Side-chain swaps in a minibinder against pyridoxal phosphate homeostasis protein

The target is pyridoxal phosphate homeostasis protein from Eubacteriales.

Target sequence: MTERISKSAEETTLEDIKLNYTAIKQNIAEAMDKAGRCDTVRIMAVTKTVPCEKINYAESLGIDLLGENRVQEFLGKYENYSEKSEIHFIGGLQKNKVKYIIDKVSMIHSVDSVELAAEIDRRAGSHGLVKDILLEINIGGEESKGGIAPSELIETAKAVSGLENVRIRGLMTIPPVNCDEKYFASMQELFENSKQKYSFLSGMDTLSMGMSGDYATAVKYGSTLVRIGSGLFGYRNYSKI

Starting binder sequence: VSEEEGLSPRELRRLRKARRAAGLGGDEENERLYAEIMNKPSDDPHHPNSPWTPEQIAEYDYTN

The two are predicted to dock like this:
């Protein structure tokens, strides 16, 4: 068994990406087994700052789900992607940028207001689409972060459910850095209680949480989709300015 | 535009790329939007003249 390697993005080779992906699959399988889970957990490759060569290689390994954070970067890269991957938008999305991506992604994770959902609805309708969305929850309560307060989820979701060209598929969160497990437990509780109590949310099937440093913990608490950037592609070196 | 009807997302991407590479007319709205967004400055705060500290850039990248 080759040792898992933590390297900068510049140092991360294609072979490193293969080893990283193998380790991530194993760690998820182990976390699911320990939690008694028999369902599926999707692995999303987070592509921000990653050159197309490395993305295309990850796709050749069997990754079929990409997460895009930045509209300009995405539009400059995606036509050079070599495979038929499903693409989600997971970064903060300003209303004036919805038009650039509405017909290029199948799901938007970062919906944190009725106003944003309404713009997505309008643009999806113009294209004859119904756009899948996740509602982003500010589970940590950090005022500097986006996301819907947990106490406001149901009111927001009810307003959004009235829009004809969006469909709520679940929830997403970006918890505090190095967060306590309690935040994942809280997301699981919110997700499951919302589905059970409100029939218009009973069809939610996606809980997007867990990133490179905490995806195994997120799986323990019912994550259905983990978003892996540096765990696949290496970390960004911020000292080089 | 009937030749785009029924195409998968990947097939549409390949068609548009081929049209652009060949200099043939294609989805004019997509080409306009592409040109518009690509004329804007990069929104990546990790650049030589950034007013942000490395820690601020890392925090930005955590959520963005």
């Amino acid at each position: 068994m080759t040792e898992r390697i933590s390297k900068s993005a510049e140092e991360t080779t294609l072979e490193d990406i293969k080893l990283n992906y193998t380790a991530i699959k194993q760690n998820i399988a182990e976390a699911m087994d320990k939690a008694g889970r028999c369902d599926t957990v999707r692995i999303m490759a987070v592509t921000k700052t990653v050159p197309c060569e490395k993305i295309n290689y990850a796709e050749s390994l069997g990754i079929d789900l990409l997460g895009e954070n930045r509209v300009q970067e995405f539009l400059g890269k995606y036509e050079n992607y070599s495979e038929k991957s499903e693409i989600h938008f997971i970064g903060g999305l300003q209303k004036n940028k919805v038009k650039y991506i509405i017909d290029k992604v199948s799901m938007i994770h970062s919906v944190d207001s009725v106003e944003l959902a309404a713009e997505i609805d309008r643009r999806a309708g113009s294209h004859g689409l119904v756009k899948d969305i996740l509602l982003e929850i500010n589970i940590g309560g950090e005022e500097s972060k986006g996301g819907i307060a947990p106490s406001e989820l149901i009111e927001t979701a009810k307003a959004v459910s009235g829009l004809e060209n969006v469909r709520i598929r679940g929830l997403m969160t970006i918890p505090p850095v190095n967060c306590d497990e309690k935040y994942f437990a809280s997301m699981q509780e919110l997700f499951e209680n919302s589905k059970q109590k409100y029939s218009f949310l009973s069809g939610m099937d996606t809980l997007s949480m867990g990133m490179s440093g905490d995806y195994a913990t997120a799986v323990k608490y019912g994550s259905t989709l983990v978003r892996i950037g540096s765990g696949l592609f290496g970390y960004r070196n911020y000292s080089k300015i | 535009v009937s030749e785009e009807e029924g195409l998968s997302p990947r097939e549409l991407r390949r068609l548009r790329k081929a049209r652009r590479a060949a200099g043939l007319g294609g989805d004019e709205e997509n080409e306009r939007l592409y040109a518009e967004i690509m004329n804007k400055p990069s929104d990546d705060p990790h650049h030589p003249n950034s007013p942000w500290t490395p820690e601020q850039i890392a925090e930005y990248d955590y959520t963005n």

All structures and outcomes here come from computation, and none is measured in an experiment.

The binder bearing D61E is predicted to stick to the target far less well than the starting design, our first baseline. In the binder's third helix, D61 forms salt bridges with target R70 and R236 and hydrogen bonds with target K48 and Y238. The variant cannot be placed reliably on the target. Glutamate keeps the charge but adds a methylene group, so the extra length may be the trouble.

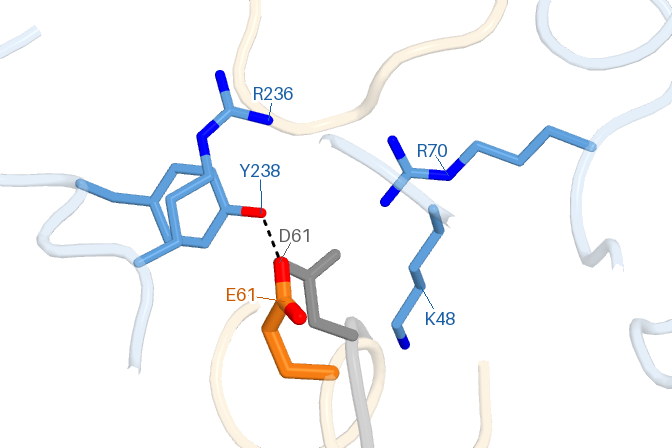
The D61E swap, with the old side chain in gray, the new one in orange, and target K48, R70, R236 and Y238 in blue. In every panel, a dashed line is a polar contact in that particular model; the description keeps to bonds found in a majority of the models.

As for Y62E, the binder ends up with about the same predicted affinity, and the baseline stays. Y62, in the third helix, lies against target I174, P176, V177 and M211 and hydrogen-bonds to the backbone of P175. Glutamate keeps only the V177 contact, while binder D43 picks up hydrogen bonds to target Q72. The ring seems dispensable, though gains elsewhere may mask its loss.

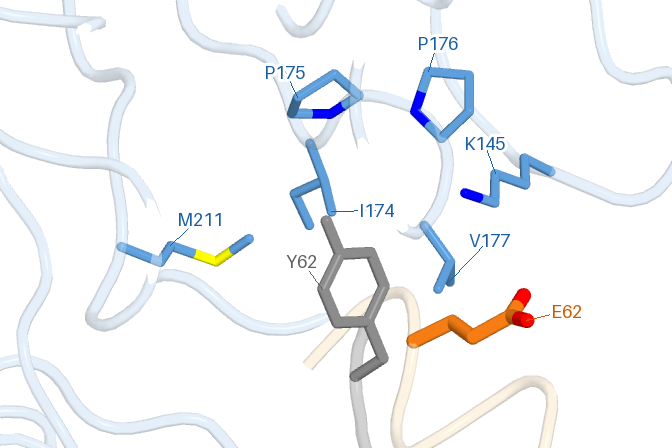
Y62E beside target I174, P175, P176, V177 and M211.

Under R14S with I37W, predicted affinity goes down sharply. R14, in the binder's first helix, only grazes target S82, whereas I37, in the second, nestles among target V71, Q72 and Y100. No dependable complex emerges for the variant. Tryptophan plausibly overfills the isoleucine's space, but neither swap is tested alone.

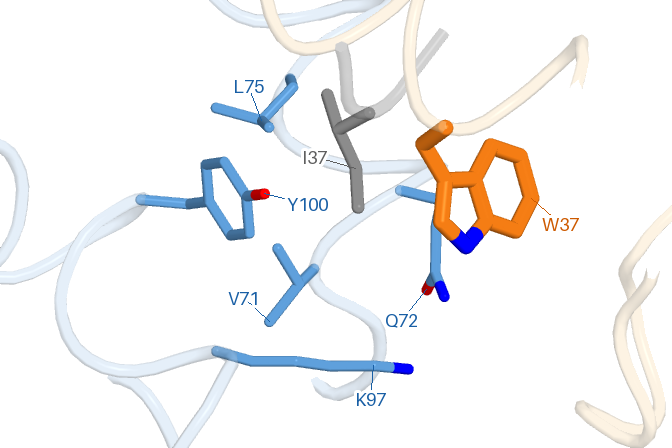
I37W among target V71, Q72, L75, K97 and Y100.

The modelled interaction made by the D61N variant gains strength over the baseline. Asparagine still rests on target Y238 but gives up the salt bridges to R70 and R236. Elsewhere, the backbones of binder P41 and D43 gain hydrogen bonds to target Q72. The local losses do not explain the improvement, although the contrast with glutamate suggests that a short side chain matters more here than charge. D61N is carried forward.

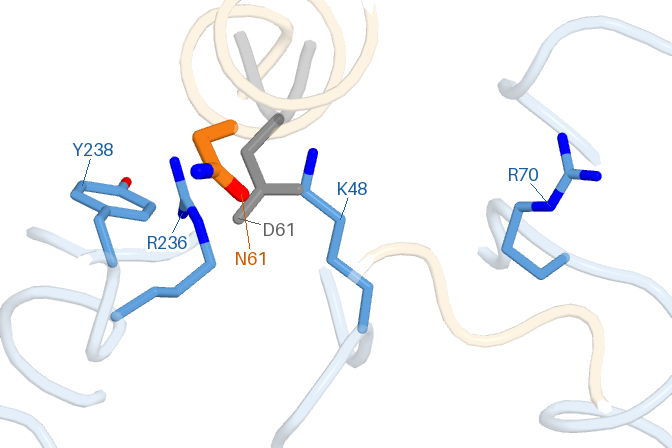
D61N near target K48, R70, R236 and Y238.

I read R13M with E59S as a large loss for predicted binding. From the first helix, binder R13 hydrogen-bonds to the backbone of target Y78, E79, Y81 and S82, while binder E59 merely brushes target K145 and G146. The variant finds no convincing fit. Methionine cannot donate arginine's side-chain hydrogen bonds, which makes it the likelier cause, though E59S may contribute.

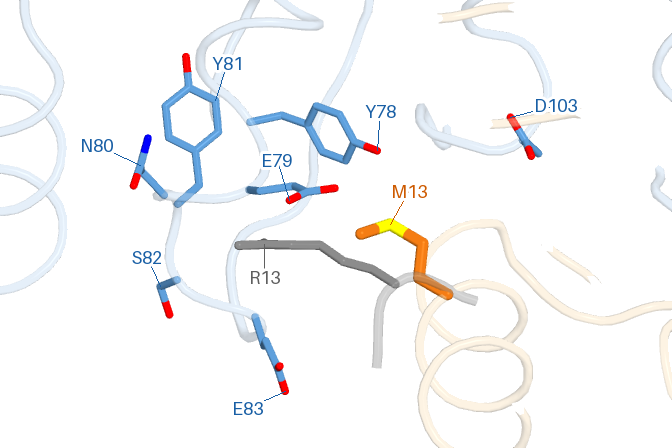
R13M beside the target stretch from Y78 to E83.

For E5L with L7Y, the direction of predicted binding is steeply downward. Both positions lie in the binder's opening loop, with E5 just reaching target H127 and G128, and L7 just reaching target L129. The variant's placement is uncertain, and such faint contacts do not explain so large a drop.

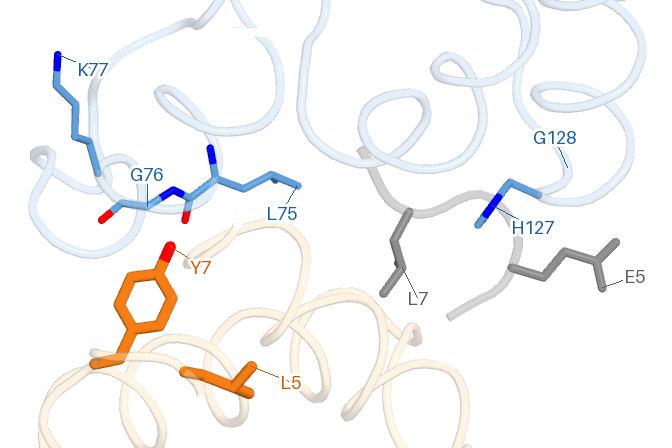
E5L and L7Y laid onto the earlier design's pose, with target L75, G76, K77, H127 and G128.

The binder bearing L12R is expected to hold the target far more weakly than the baseline. L12, in the first helix, leans on target D103. An arginine might seem a natural partner for that aspartate, yet no trustworthy complex results. Perhaps this spot needs compact packing, or leucine helps support the binder's own fold.

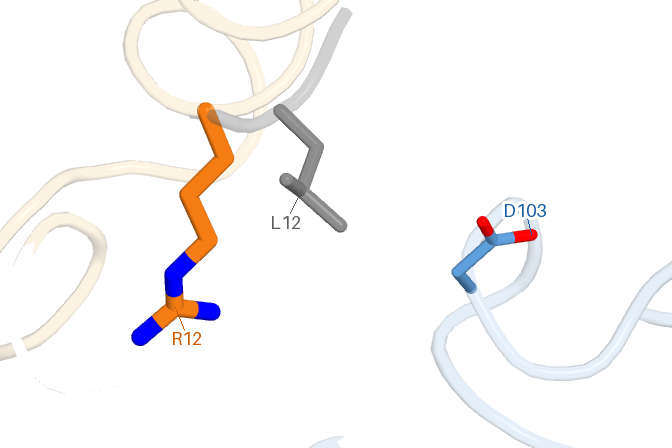
L12R laid onto the earlier design's pose, next to target D103.

As for D43H, the binder ends up binding far worse in the prediction. D43 sits in the loop between the second and third helices, touching target R70 and Q72 and hydrogen-bonding to Q72 through its backbone. With histidine, the binder has no settled position. A bulkier, mostly neutral ring probably suits the neighborhood of positive R70 less well than a small acid does.

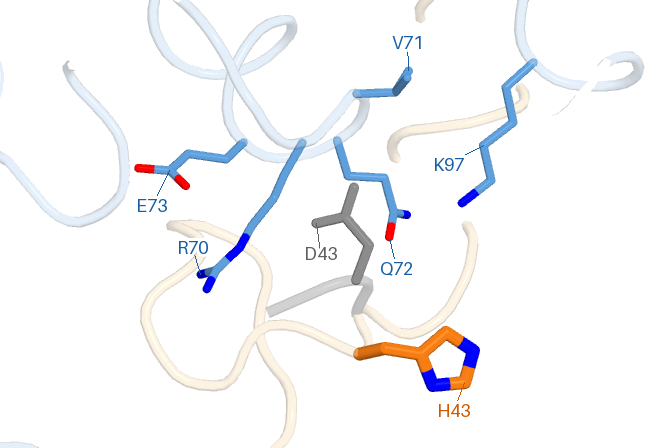
D43H near target R70, V71, Q72, E73 and K97.

Under R10A with K17S, computed affinity falls a long way. In the binder's first helix, R10 hydrogen-bonds to the backbone of target K84, and K17 forms a salt bridge with target E83. The variant yields no reliable arrangement. Both replacements are short and uncharged and presumably cannot reach those partners, but their effects cannot be separated.

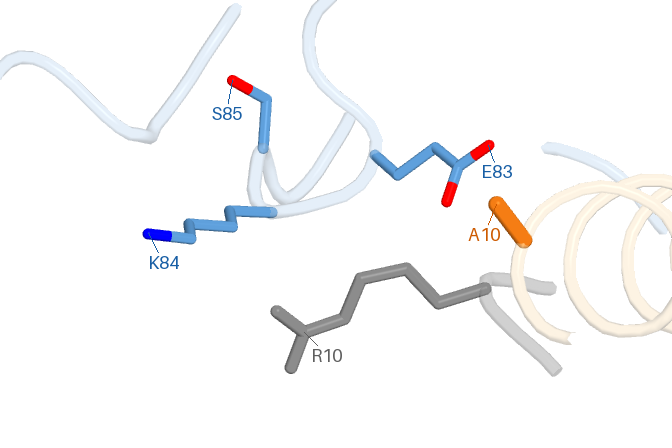
R10A laid onto the earlier design's pose, with target E83, K84 and S85.

The modelled interaction made by the variant with K17W and E59I loses much of its strength against the baseline. Tryptophan removes the charge that pairs binder K17 with target E83, while isoleucine replaces a glutamate at the fringe of target K145 and G146. The bound structure is too uncertain to interpret. A repeated loss involving K17 hints that its salt bridge is useful, though another swap accompanies it each time.

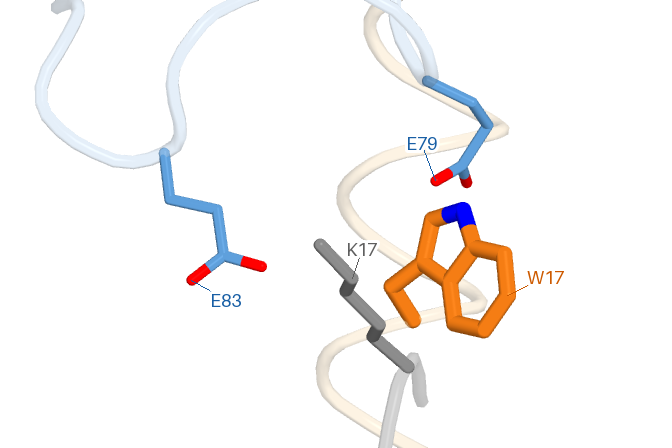
K17W laid onto the earlier design's pose, with target E79 and E83.

As I see it, L7N with N30T is a heavy loss for predicted binding. Binder L7 only skims target L129, and N30, in the second helix, hydrogen-bonds to target K104. The variant cannot be positioned with confidence. Threonine may be too short for that bond, but both variants that replace L7 fare badly, so the leucine may matter more than its contact suggests.

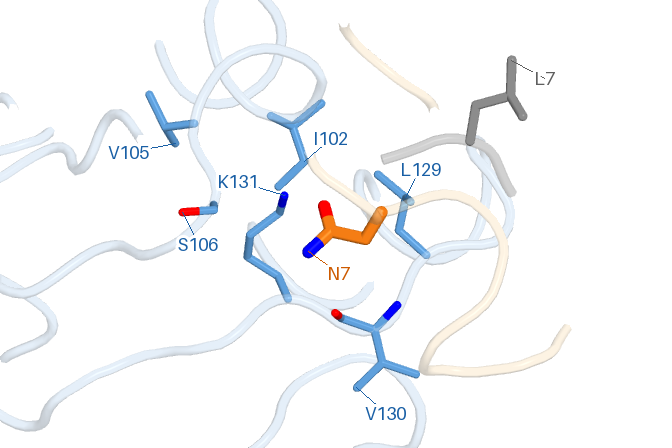
L7N laid onto the earlier design's pose, near target V105, S106, L129, V130 and K131.

With N61E and T63L together, predicted binding heads sharply downward. In the baseline, binder N61 rests on target Y238, while T63, in the binder's tail, hydrogen-bonds to target K48 and touches I174. No credible complex forms in the model. Leucine lacks threonine's hydroxyl, but glutamate at position 61 is already damaging in the starting design and could account for the drop alone.

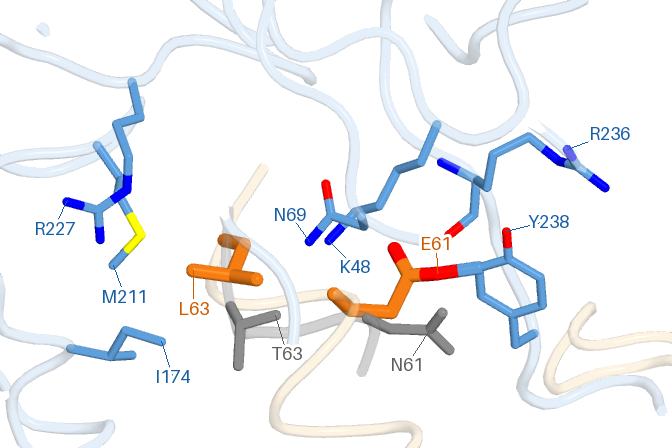
N61E and T63L among target K48, N69, I174, R236 and Y238.

The binder bearing Y62R and N64G is predicted to stick better than the baseline. Like the tyrosine, R62 touches target V177 and hydrogen-bonds to the backbone of P175, though it packs less widely and lies near the like charge of target K145. At the binder's end, glycine gives up asparagine's packing against target K48. Meanwhile, the backbones of binder S50 and W52 gain hydrogen bonds to target K240. A more flexible tail may let this region resettle, but neither swap can claim the credit alone. Both enter the baseline.

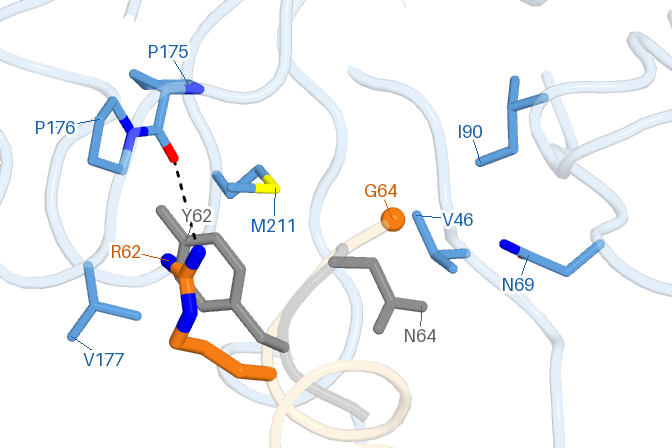
Y62R and N64G with target V46, N69, I90, P175, V177 and M211.

As for R10K with Y60V, the binder ends up with weaker predicted binding. Lysine preserves binder R10's contacts with target K84. In the third helix, Y60 lies against target K48, N69 and R70 and hydrogen-bonds to R70, whereas valine retains only the backbone hydrogen bond to K48. The missing ring is the likelier explanation, although binder R13 also loses some of its contacts.

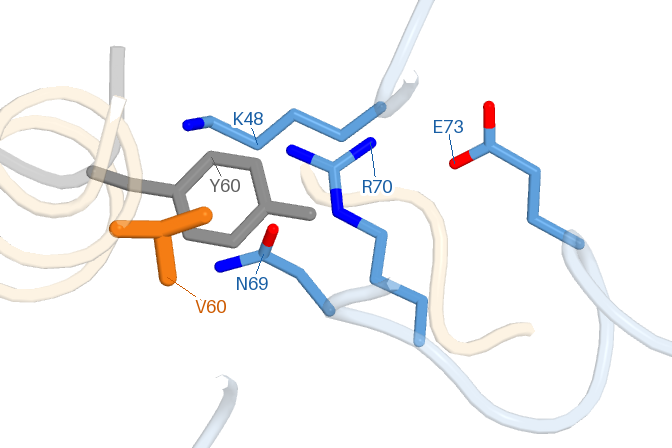
Y60V beside target K48, N69, R70 and E73.

Under E59R with G64D, predicted affinity goes up. Binder position 59 trades a salt bridge with target K145 for one with E136, and the arginine also meets target G91 and I174 and hydrogen-bonds to the backbone of I90. Where glycine hardly engages the target, binder D64 hydrogen-bonds to target S212, G229, S230 and R236. Serine hydroxyls and backbone amides are good partners for a carboxylate, so both swaps plausibly help. The pair is carried forward.

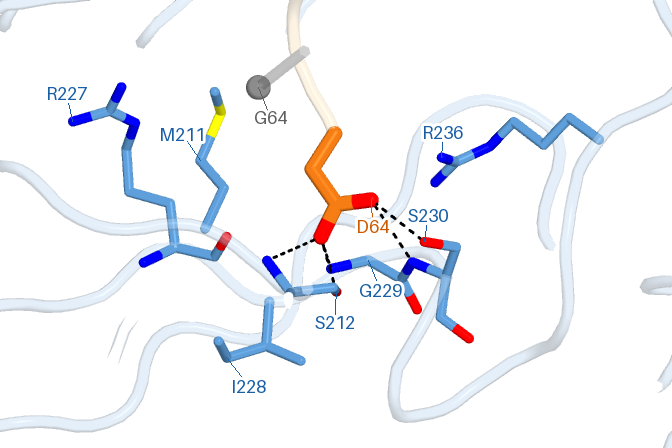
G64D among target M211, S212, G229, S230 and R236.

The computed interaction made by the L12Y variant is far weaker than the baseline's. Tyrosine keeps little of leucine's contact with target D103. Binder G6 also loses its backbone hydrogen bond with target H127, binder P9 leaves D103, and binder R13 loses its hydrogen bond to target Y78. Together with L12R, this suggests that larger side chains here disturb the seating of the first helix.

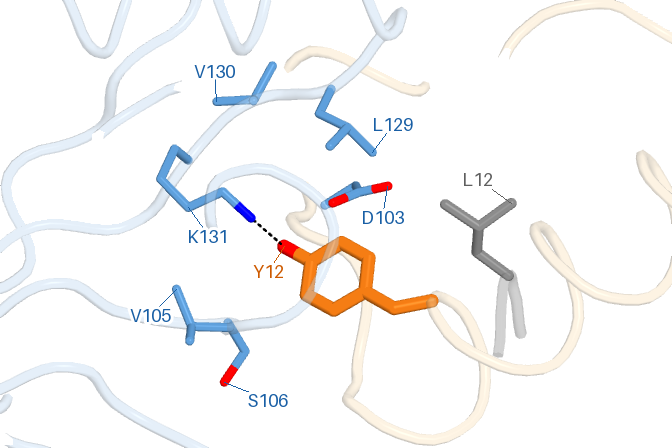
L12Y near target D103, V105, S106 and L129.

I count R20Y with H46I as a major loss for predicted binding. R20, in the binder's first helix, forms a salt bridge with target E79, and H46, in its long loop, lies against target Y238. The variant has no well-defined placement. Losing either the charge pair or the histidine ring could be responsible.

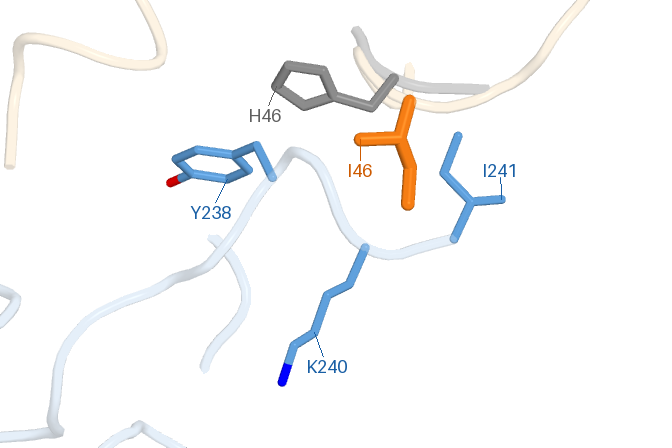
H46I beside target Y238, K240 and I241.

For N30Q with R59E, predicted binding moves downward. Binder Q30 keeps the hydrogen bond to target K104 and adds one to D103, although binder L33 loses contact with target K99. Binder E59 regains the salt bridge with target K145, but forfeits arginine's contacts and puts a negative charge near target E136. That reversal probably drives the loss, though it is not isolated. The baseline stays.

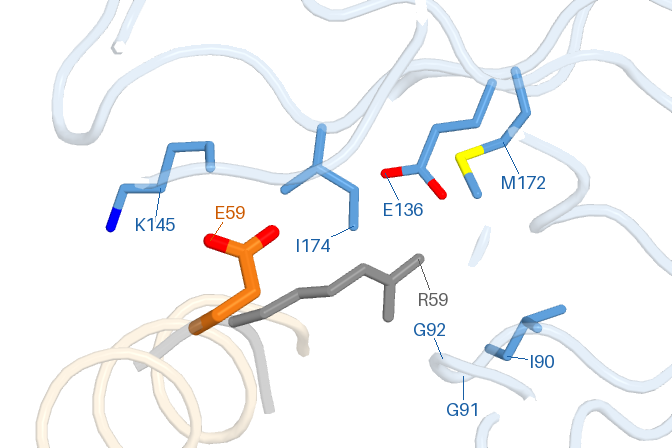
R59E among target I90, G91, E136, K145 and I174.

The best design overall carries E59R, D61N, Y62R and N64D, the last reached by way of glycine. It is predicted to bind far better than the start, and its interface is modelled with confidence.

Final binder sequence: VSEEEGLSPRELRRLRKARRAAGLGGDEENERLYAEIMNKPSDDPHHPNSPWTPEQIARYNRTD

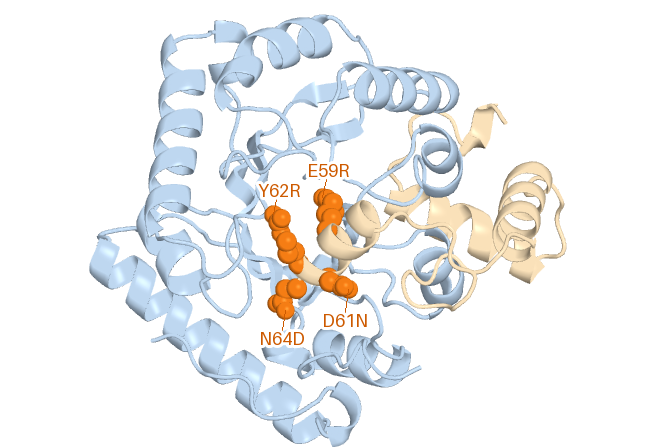
The whole final complex, with the target in pale blue, the binder in pale orange and the side chains that differ from the start as orange spheres.

The predictions favor a binder that keeps its first two helices and tunes its C-terminal end. There, they favor arginine at position 59 facing target E136, an aromatic ring at 60 against target K48, N69 and R70, a short neutral amide at 61, and a small acid at 64 near target S212 and S230. Position 62 is more tolerant, accepting tyrosine, glutamate or arginine. Of the retained swaps, only D61N is tested alone, so the other preferences are less certain.

Elsewhere, the predictions favor long basic side chains at binder positions 10, 13, 17 and 20, facing the acids and exposed backbone from target Y78 to K84. They also favor leucine at 12 and probably at 7, isoleucine at 37 against target Q72 and Y100, and aspartate at 43 beside target R70. They argue against extra bulk at 12, 37 or 43, glutamate at 61, and stripping positive charge from the first helix.